Reading a Strand-and-Helix Site: Binder Design Against 7,8-Dihydroneopterin Aldolase

How does a small protein hold a surface that is greasy in one place and charged in the next? The site here mixes both. A target strand offers small, oily side chains and a backbone able to form hydrogen bonds, while a nearby helix carries acids and a base. Oily patches favor oily partners, charges favor opposite charges, and a polar group buried without a partner pays for the water it loses.

The target is 7,8-dihydroneopterin aldolase from Actinomycetota, an enzyme of folate biosynthesis; the chain shown may be one domain of it. Every structure and every outcome below is computed, and none comes from a laboratory measurement.

Target sequence: MEIRVEGLEIYAHHGATAEERATGGRYVLDVVLFVSACRAGETDALADTIDYGAVVGRVVEVVRGDSYRLLERLATVVAEDLLARFPVDRVWVRVAKPQPPLDAVVAAAAVTVELTRPLT

Starting binder, a 68-residue minibinder: SSEEKLEKLEELIEERAKRVKKEFGDDATIEVEFSDDNTVTITVTMNDDDGDEVIKLKIYYEFYLKDD

Modelled complex:
Amino acid sequence: MEIRVEGLEIYAHHGATAEERATGGRYVLDVVLFVSACRAGETDALADTIDYGAVVGRVVEVVRGDSYRLLERLATVVAEDLLARFPVDRVWVRVAKPQPPLDAVVAAAAVTVELTRPLT
Amino acid sequence: SSEEKLEKLEELIEERAKRVKKEFGDDATIEVEFSDDNTVTITVTMNDDDGDEVIKLKIYYEFYLKDD
């Protein structure tokens, strides 16, 4: 079972420099939460507890709560929060940066992290 | 040129891998894998005191190659 949040635009303040963080930008996030068949089969109540709006709310709160210098750190913090807060065993998070530096020859456009809780 | 863009891409990837190693410290195992021209995977594996795997993180990068 999967919960998908795609194309989520959040205005937030991240980046390597103080100027970039002060300016802010529109970040696009895609998030996928995976529920293992084992956990879903244990109780029917667990299968129905993950709400799309709750997932969106947590993502927005985390992305706008603190400021991070690295996209990979931002994506990881989002993934860690979702893994801790929802009954899921794998989280996939893609963060796309709104604008590359004007003078860069090569720039990171997006970072995707996949965080998996080991089997117990 | 295409060669210049590839050199810059390699430099950026090396810098990112170095930063990931610094972020997660010496206790983490870091593996870097090139999947294709625009995809780089960094796998971070962390273990507890018993040697059990606690977390596995995969990081994928997408890059712009800006024209002149």

On the target, the strand runs from about Val105 to Thr116, the helix carries Glu72, Arg73 and Glu80, and Arg94 sits on another strand. The starting binder has no trustworthy placement, so its contacts cannot be read.

What does Arg19Tyr/Ile55Val/Lys66Phe do to the starting design? Position 19 is on the binder's first helix, 55 on its third strand and 66 in the loop after that strand. None has a reliable contact beforehand.

Prediction: the design comes out ahead and becomes the current lead, carrying all three edits. Tyr19 rests against the target's Leu70, and Val55 grazes Thr116. Phe66 covers Pro100, Ala104, Val105 and Ala107, and its backbone pairs with Val105. Phe66 probably helps by giving this oily patch an oily partner, though the edits came together.

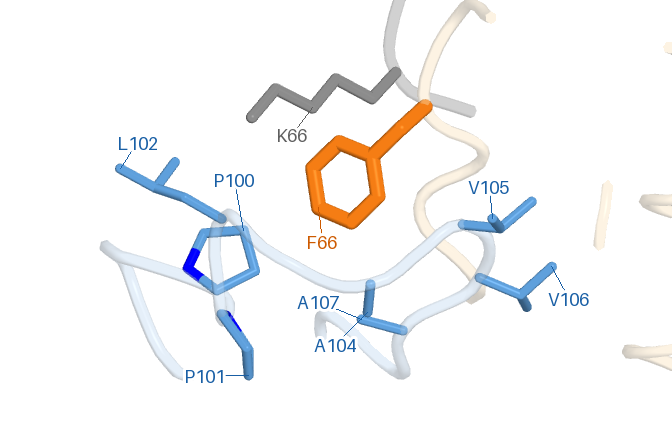
Close-up of Lys66Phe with the target's Pro100, Pro101, Leu102, Ala104, Val105, Val106 and Ala107; the old side chain is gray, the new one orange and the target's residues blue. These views use one predicted model apiece and draw its polar contacts as dashes; only those that persist from model to model count as bonds in the text.

Can the current lead take Lys5Tyr/Tyr19Pro/Leu65Phe/Phe66Tyr? On the helix, Lys5 lies against the target's Val105 and Tyr19 against Leu70. At the end of the third strand, Leu65 covers Val106, and Phe66 has the contacts just described.

Prediction: it comes out behind, and the current lead stays. No reliable placement emerges, so no new contacts can be read. One plausible culprit is Pro19, since proline tends to disrupt a helix.

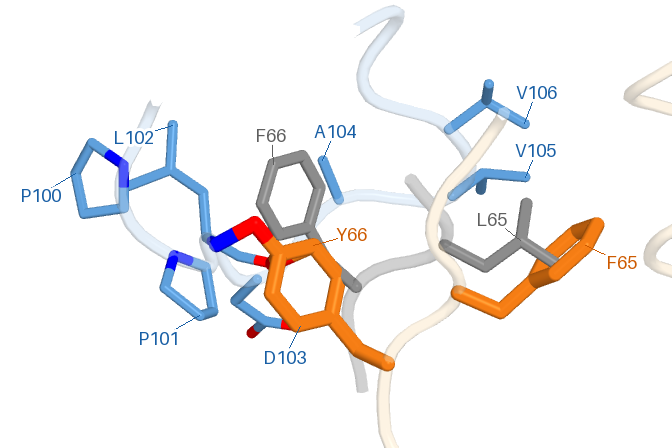
Close-up of Phe66Tyr and Leu65Phe with the target's Pro100, Pro101, Leu102, Asp103, Ala104, Val105 and Val106.

What follows from Lys56Val/Tyr60His/Tyr64Val, all on the third strand? The backbones of these residues pair with the target's Thr116, Thr112 and Ala107 respectively. Tyr60 also leans on Thr112, and Tyr64 on Pro100 and Ala109.

Prediction: this design comes out far ahead, and its three edits join the current lead. All three backbone pairings survive, while the side-chain contacts of both tyrosines disappear. The listed contacts do not explain so large a gain.

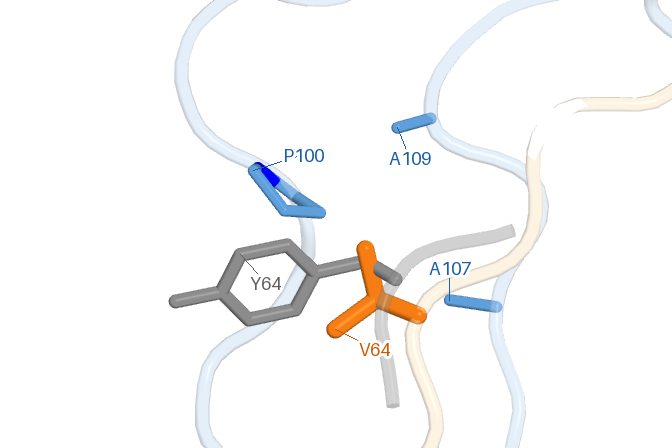
Close-up of Tyr64Val with the target's Pro100, Ala107 and Ala109.

How does the current lead respond to Lys5Gln/Lys58Phe/Tyr61Leu/Glu62Phe? Lys5 touches the target's Val105, and Lys58 pairs with Glu114 through its backbone. Tyr61 hydrogen-bonds to Glu72 and lies against Glu72 and Val111. Glu62 forms a salt bridge with Arg94, rests on Ala110, and pairs through its backbone with Ala109 and Ala110.

Prediction: it falls far behind, so the current lead is unchanged. The placement is no longer reliable. Phe62 has no charge to offer Arg94, which may be part of the cost.

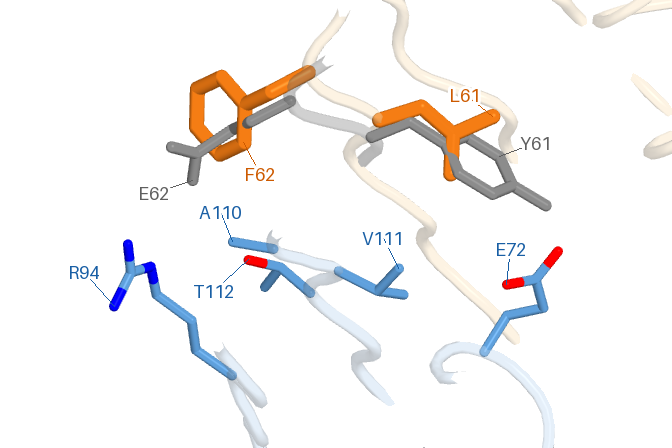
Close-up of Glu62Phe and Tyr61Leu with the target's Glu72, Arg94, Ala110, Val111 and Thr112.

Does Arg16Ala/Lys58Arg/Ile59Val/Phe66Asn suit the site? Arg16, on the helix, touches the target's Leu70 and forms a salt bridge with Glu72. Lys58 has its backbone bond to Glu114, Ile59 covers Val113, and Phe66 spans Pro100 to Ala107.

Prediction: it comes out behind, and the current lead stands. Ala16 holds nothing steadily. Arg58 keeps the backbone bond and adds a salt bridge with Glu114, Val59 still covers Val113, and Asn66 hydrogen-bonds to the backbones of Pro101 and Ala104 while keeping its own backbone bond to Val105. The lost charge pairing at Glu72 may outweigh these gains.

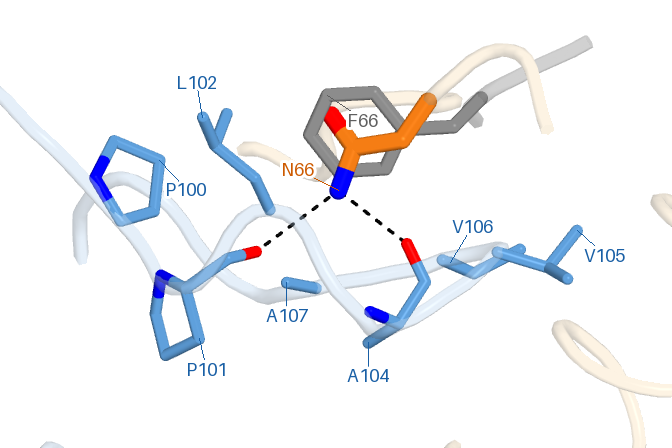
Close-up of Phe66Asn with the target's Pro100, Pro101, Leu102, Ala104, Val105, Val106 and Ala107.

What becomes of the current lead with Leu57Phe/Tyr61Leu/Phe66Ile? Leu57, on the third strand, covers the target's Leu115. Tyr61 serves Glu72 and Val111, and Phe66 covers the patch around Val105.

Prediction: the design lands far behind, and nothing carries forward. It has no dependable placement. Leu61 cannot make a side-chain hydrogen bond to Glu72, a likely weakness.

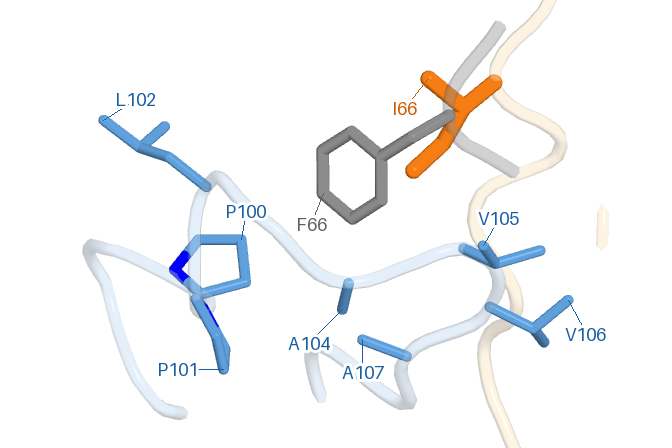
Close-up of Phe66Ile, the variant laid onto the earlier design's pose, with the target's Pro100, Pro101, Leu102, Ala104, Val105, Val106 and Ala107.

Is there room for Phe34Ile/His60Tyr/Leu65Val? Phe34, on the first strand, has no steady target contact. His60 pairs with the target's Thr112 through its backbone, and Leu65 covers Val106.

Prediction: it comes out far behind, leaving the current lead in place. Tyr60 keeps the backbone bond and adds contact with Thr112, and Tyr19 gains a hydrogen bond to Arg73. But Val65 only brushes Val105, and Phe66 loses its backbone bond there. The smaller Val65 perhaps leaves Val106 poorly covered.

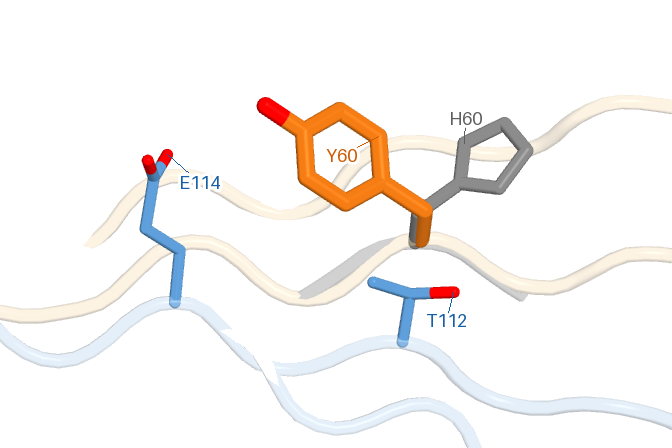
Close-up of His60Tyr with the target's Thr112 and Glu114.

What does Asp48Arg/Val55Thr/Val64Thr change? Asp48, on the second strand, touches the target's Leu119. Val55 grazes Thr116, and Val64 pairs with Ala107 through its backbone.

Prediction: it comes out behind, and the current lead holds. Arg48 forms a salt bridge with Glu80 but sits near the like-charged Arg73. Thr55 rests on Thr116, and Thr64 keeps its backbone bond. Elsewhere Leu12 reaches Val106 and Glu53 pairs with Arg117, while Arg16 loses Leu70 and Phe63 loses Ala107. The crowding of positive charge at Arg73 may count against it.

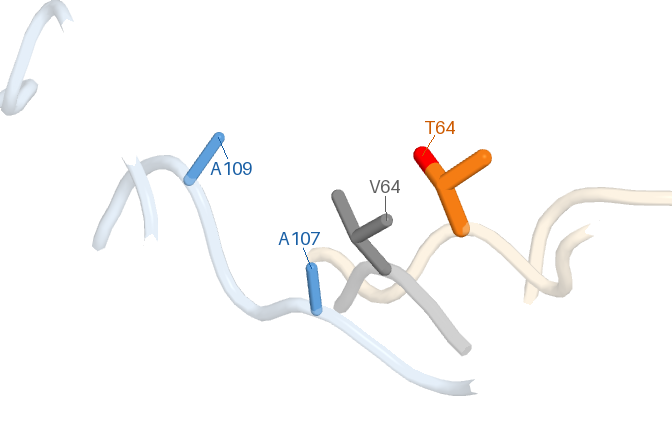
Close-up of Val64Thr with the target's Ala107 and Ala109.

How does Arg16Val/Val55His/His60Trp fare? Arg16 holds the target's Leu70 and Glu72, Val55 grazes Thr116, and His60 relies on its backbone bond to Thr112.

Prediction: far behind, so the current lead remains. Trp60 keeps that bond and spreads over Thr112, Val113 and Glu114, and His55 skims Leu83, Thr116 and Pro118. Val16 has no steady contact. As an uncharged residue it cannot replace the salt bridge to Glu72, a probable loss that the broad tryptophan does not make up.

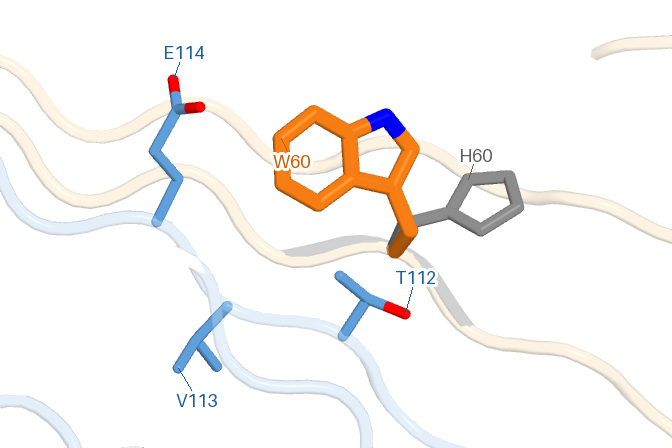
Close-up of His60Trp with the target's Thr112, Val113 and Glu114.

Can three shorter side chains do the work in Ile59Val/Glu62Asp/Phe66Ser? Ile59 covers the target's Val113, Glu62 pairs with Arg94 and the Ala109–Ala110 backbone, and Phe66 covers the patch around Val105.

Prediction: the design comes out far behind, and the current lead stays. Its placement cannot be trusted. Asp62 keeps the negative charge but is shorter, so it may not reach Arg94 as well.

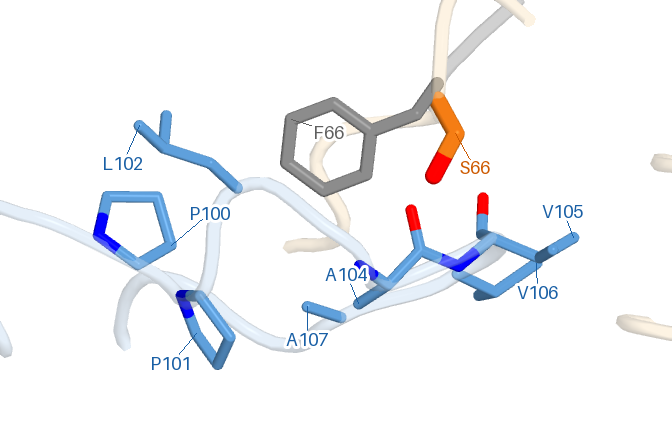
Close-up of Phe66Ser, the variant laid onto the earlier design's pose, with the target's Pro100, Pro101, Leu102, Ala104, Val105, Val106 and Ala107.

What comes of Tyr19Arg/Leu57Met/Phe66Asn? In the current lead Tyr19 has no steady contact, Leu57 covers the target's Leu115, and Phe66 covers Pro100, Ala104, Val105 and Ala107.

Prediction: it comes out ahead, and all three edits enter the current lead. Arg19 skims Leu70, and Met57 still covers Leu115. Asn66 hydrogen-bonds to the backbones of Pro101 and Ala104, touches Leu102 and Ala104, and keeps its backbone bond to Val105. Glu23 now lies near the like-charged Glu80. The polar Asn66 probably suits the exposed loop backbone, but the same edit also sat in a design that fell behind.

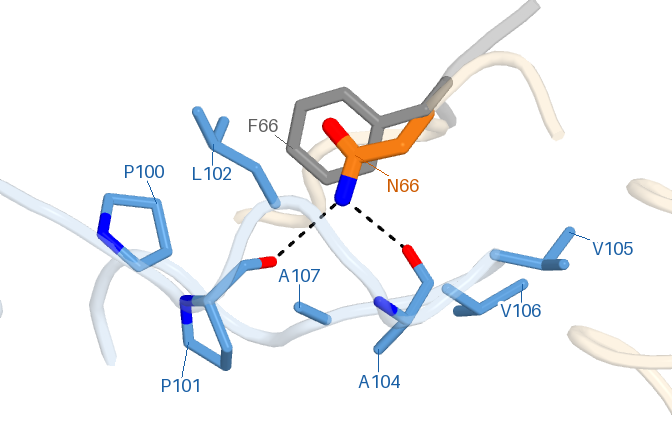
Close-up of Phe66Asn with the target's Pro100, Pro101, Leu102, Ala104, Val105, Val106 and Ala107.

Does Arg16Ala/Tyr61Trp/Leu65Ile improve matters? Arg16 touches the target's Leu70 and Glu72 and forms its salt bridge with Glu72. Tyr61 bonds to Glu72 and lies on Val111, and Leu65 covers Val106.

Prediction: it comes out behind, with no change to the current lead. Trp61 keeps every contact of Tyr61, Val54 reaches Leu119, and Val55's backbone bonds to Thr116. Ala16 holds nothing, and Ile65 just brushes Val105. The missing charge at position 16 is a likely cost.

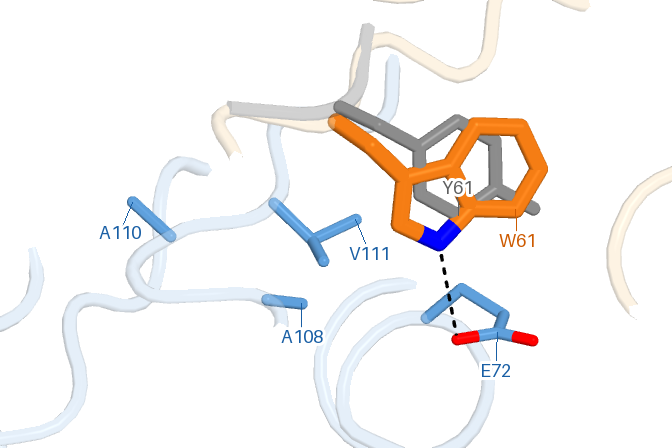
Close-up of Tyr61Trp with the target's Glu72, Ala108, Ala110 and Val111.

What if polarity and bulk shift along the third strand, with Val56Asn/Met57Glu/Leu65Trp? Val56 pairs with the target's Thr116 through its backbone, Met57 covers Leu115, and Leu65 covers Val106.

Prediction: far behind; the current lead is kept. No placement is reliable. Glu57 would bring a charge to oily Leu115, a probable mismatch.

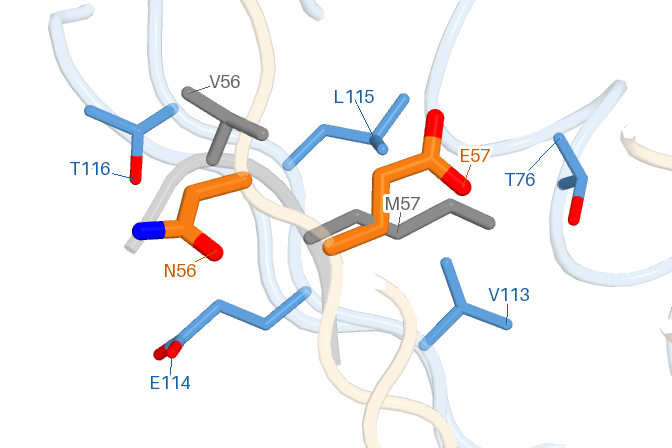
Close-up of Met57Glu and Val56Asn with the target's Thr76, Val113, Glu114, Leu115 and Thr116.

How does the current lead take Lys8Glu/Glu15Gly/Tyr61Trp? Lys8, on the helix, touches the target's Val105. Glu15 has no steady contact, and Tyr61 has its usual place by Glu72 and Val111.

Prediction: it comes out ahead, and these edits carry forward. Glu8 rests on Val106, Gly15 touches nothing, and Trp61 keeps the hydrogen bond and both neighbors. Val55's backbone gains a bond to Thr116, and Glu23 no longer crowds Glu80. Relief of that like-charge contact may help.

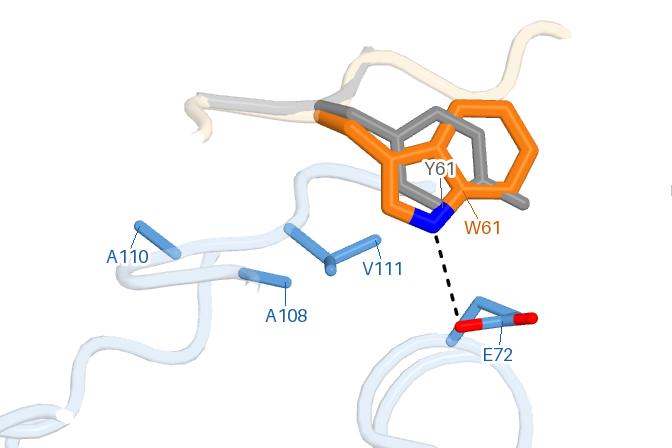
Close-up of Tyr61Trp with the target's Glu72, Ala108, Ala110 and Val111.

Will Arg19Lys/Glu62Asp/Val64Pro hold? Arg19 skims the target's Leu70, Glu72 and Arg73. Glu62 pairs with Arg94 and the alanine backbone, and Val64 pairs with Ala107 through its backbone.

Prediction: the design drops far behind, and the current lead survives. Its placement is unreliable. Pro64 is a likely problem, because proline fits poorly in a hydrogen-bonded strand.

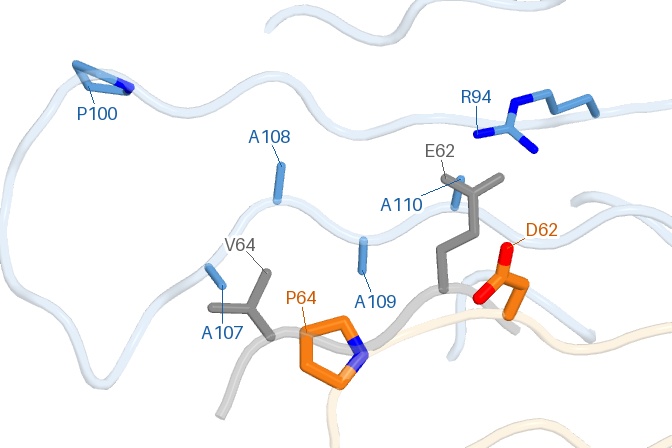
Close-up of Glu62Asp and Val64Pro with the target's Arg94, Pro100, Ala107, Ala108, Ala109 and Ala110.

What do Lys5Ala/Leu12Ile/Glu23Lys/Lys58Arg bring? Lys5 touches the target's Val105, Leu12 and Glu23 have no steady contact, and Lys58 has only its backbone bond to Glu114.

Prediction: it comes out ahead and becomes the current lead. Ala5 skims Val105 and Val106, and Ile12 settles on Val106. Lys23 forms a salt bridge with Glu80, though near Arg73, and Arg58 adds one with Glu114. Asn66 gives up its bond to Pro101 and its contact with Leu102. The new opposite-charge pairs probably help.

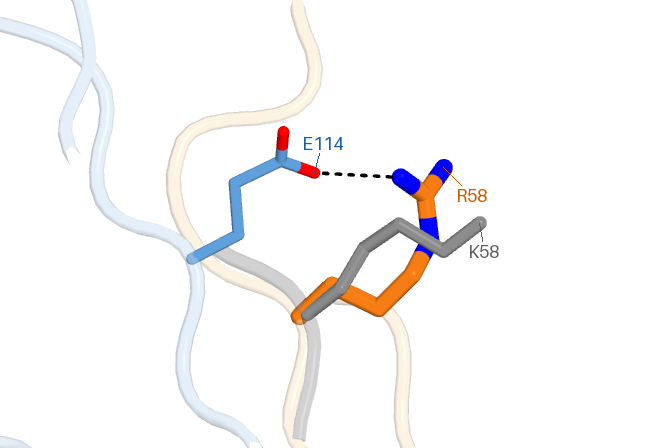
Close-up of Lys58Arg with the target's Glu114.

Is the cover over the target's Val106 replaceable, as in Glu8Ala/Leu9Thr/Leu65Glu? All three old residues rest on Val106, two from the helix and one from the strand.

Prediction: it comes out far behind, and the edits are dropped. Ala8 holds nothing, Thr9 grazes Leu102, and Glu65 grazes Ala107. Ser1 gains a backbone bond to Val105, Ala5 reaches Val106, and Ile12 moves from Val106 to Leu70. Arg16 loses both Leu70 and Glu72. Trading two leucines for polar residues probably strips oily cover from Val106.

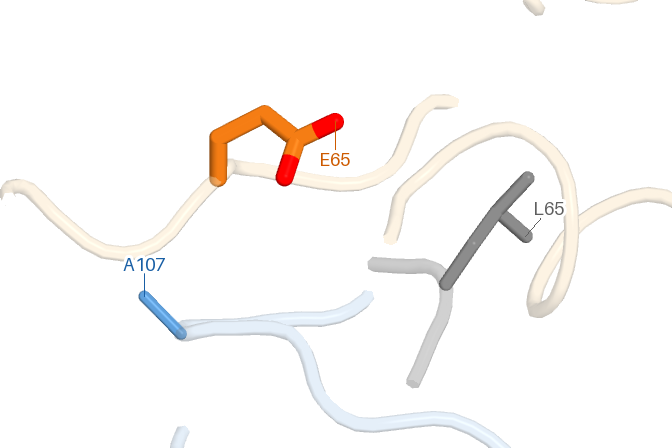
Close-up of Leu65Glu, the old binder laid onto the new pose, with the target's Ala107.

The overall best is therefore the design that introduced Lys5Ala/Leu12Ile/Glu23Lys/Lys58Arg. It comes out far ahead of the starting design, with a confident predicted interface.

Best design: SSEEALEELEEIIEGRAKRVKKKFGDDATIEVEFSDDNTVTITVTMNDDDGDEVVVMRIHWEFVLNDD

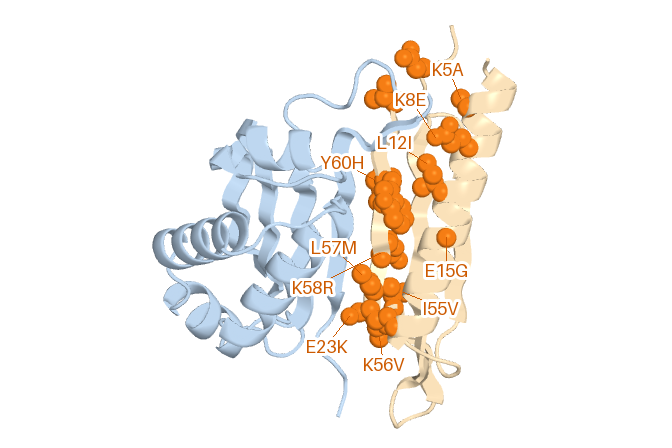
The whole final complex, target pale blue and binder pale orange, with the side chains that differ from the start as orange spheres.

What does this target want from a binder? The predictions favor a third strand that pairs, backbone to backbone, with the target's strand from Val105 to Thr116, and a helix that covers Val106 and reaches Glu72 and Glu80. Because edits always came in groups, each lesson below is a lean, not a proof.

On the strand, they favor an oily side chain at 57 for Leu115: Leu and Met both serve, while Phe and Glu appear only in designs that fall far behind. Ile59 suits Val113; Val there appears only in losing designs. Leu65 looks hard to replace, since Phe, Val, Ile, Trp and Glu all sit in losing designs. Position 61 favors an aromatic residue that can hydrogen-bond to Glu72, either Tyr or Trp, over Leu. Glu62 suits Arg94, and neither Phe nor the shorter Asp does well. His60 and Val64 are best left alone: larger residues at 60 lose despite extra contacts, and Thr or Pro at 64 loses too. In the loop, Asn66 has a mixed record but sits in the best design.

On the helix, the predictions favor keeping Arg16 for Glu72, as Ala and Val both lose there, and oily residues at 9 and 12 near Val106. Lys23 for Glu80 and, on the strand, Arg58 for Glu114 look useful, though Arg58 also appears in a losing design. What to avoid is proline in the paired strand or the helix, charge against Leu115 or Val106 in place of an oily residue, and the loss of the partners of Glu72 and Arg94. Added contact alone is a poor guide.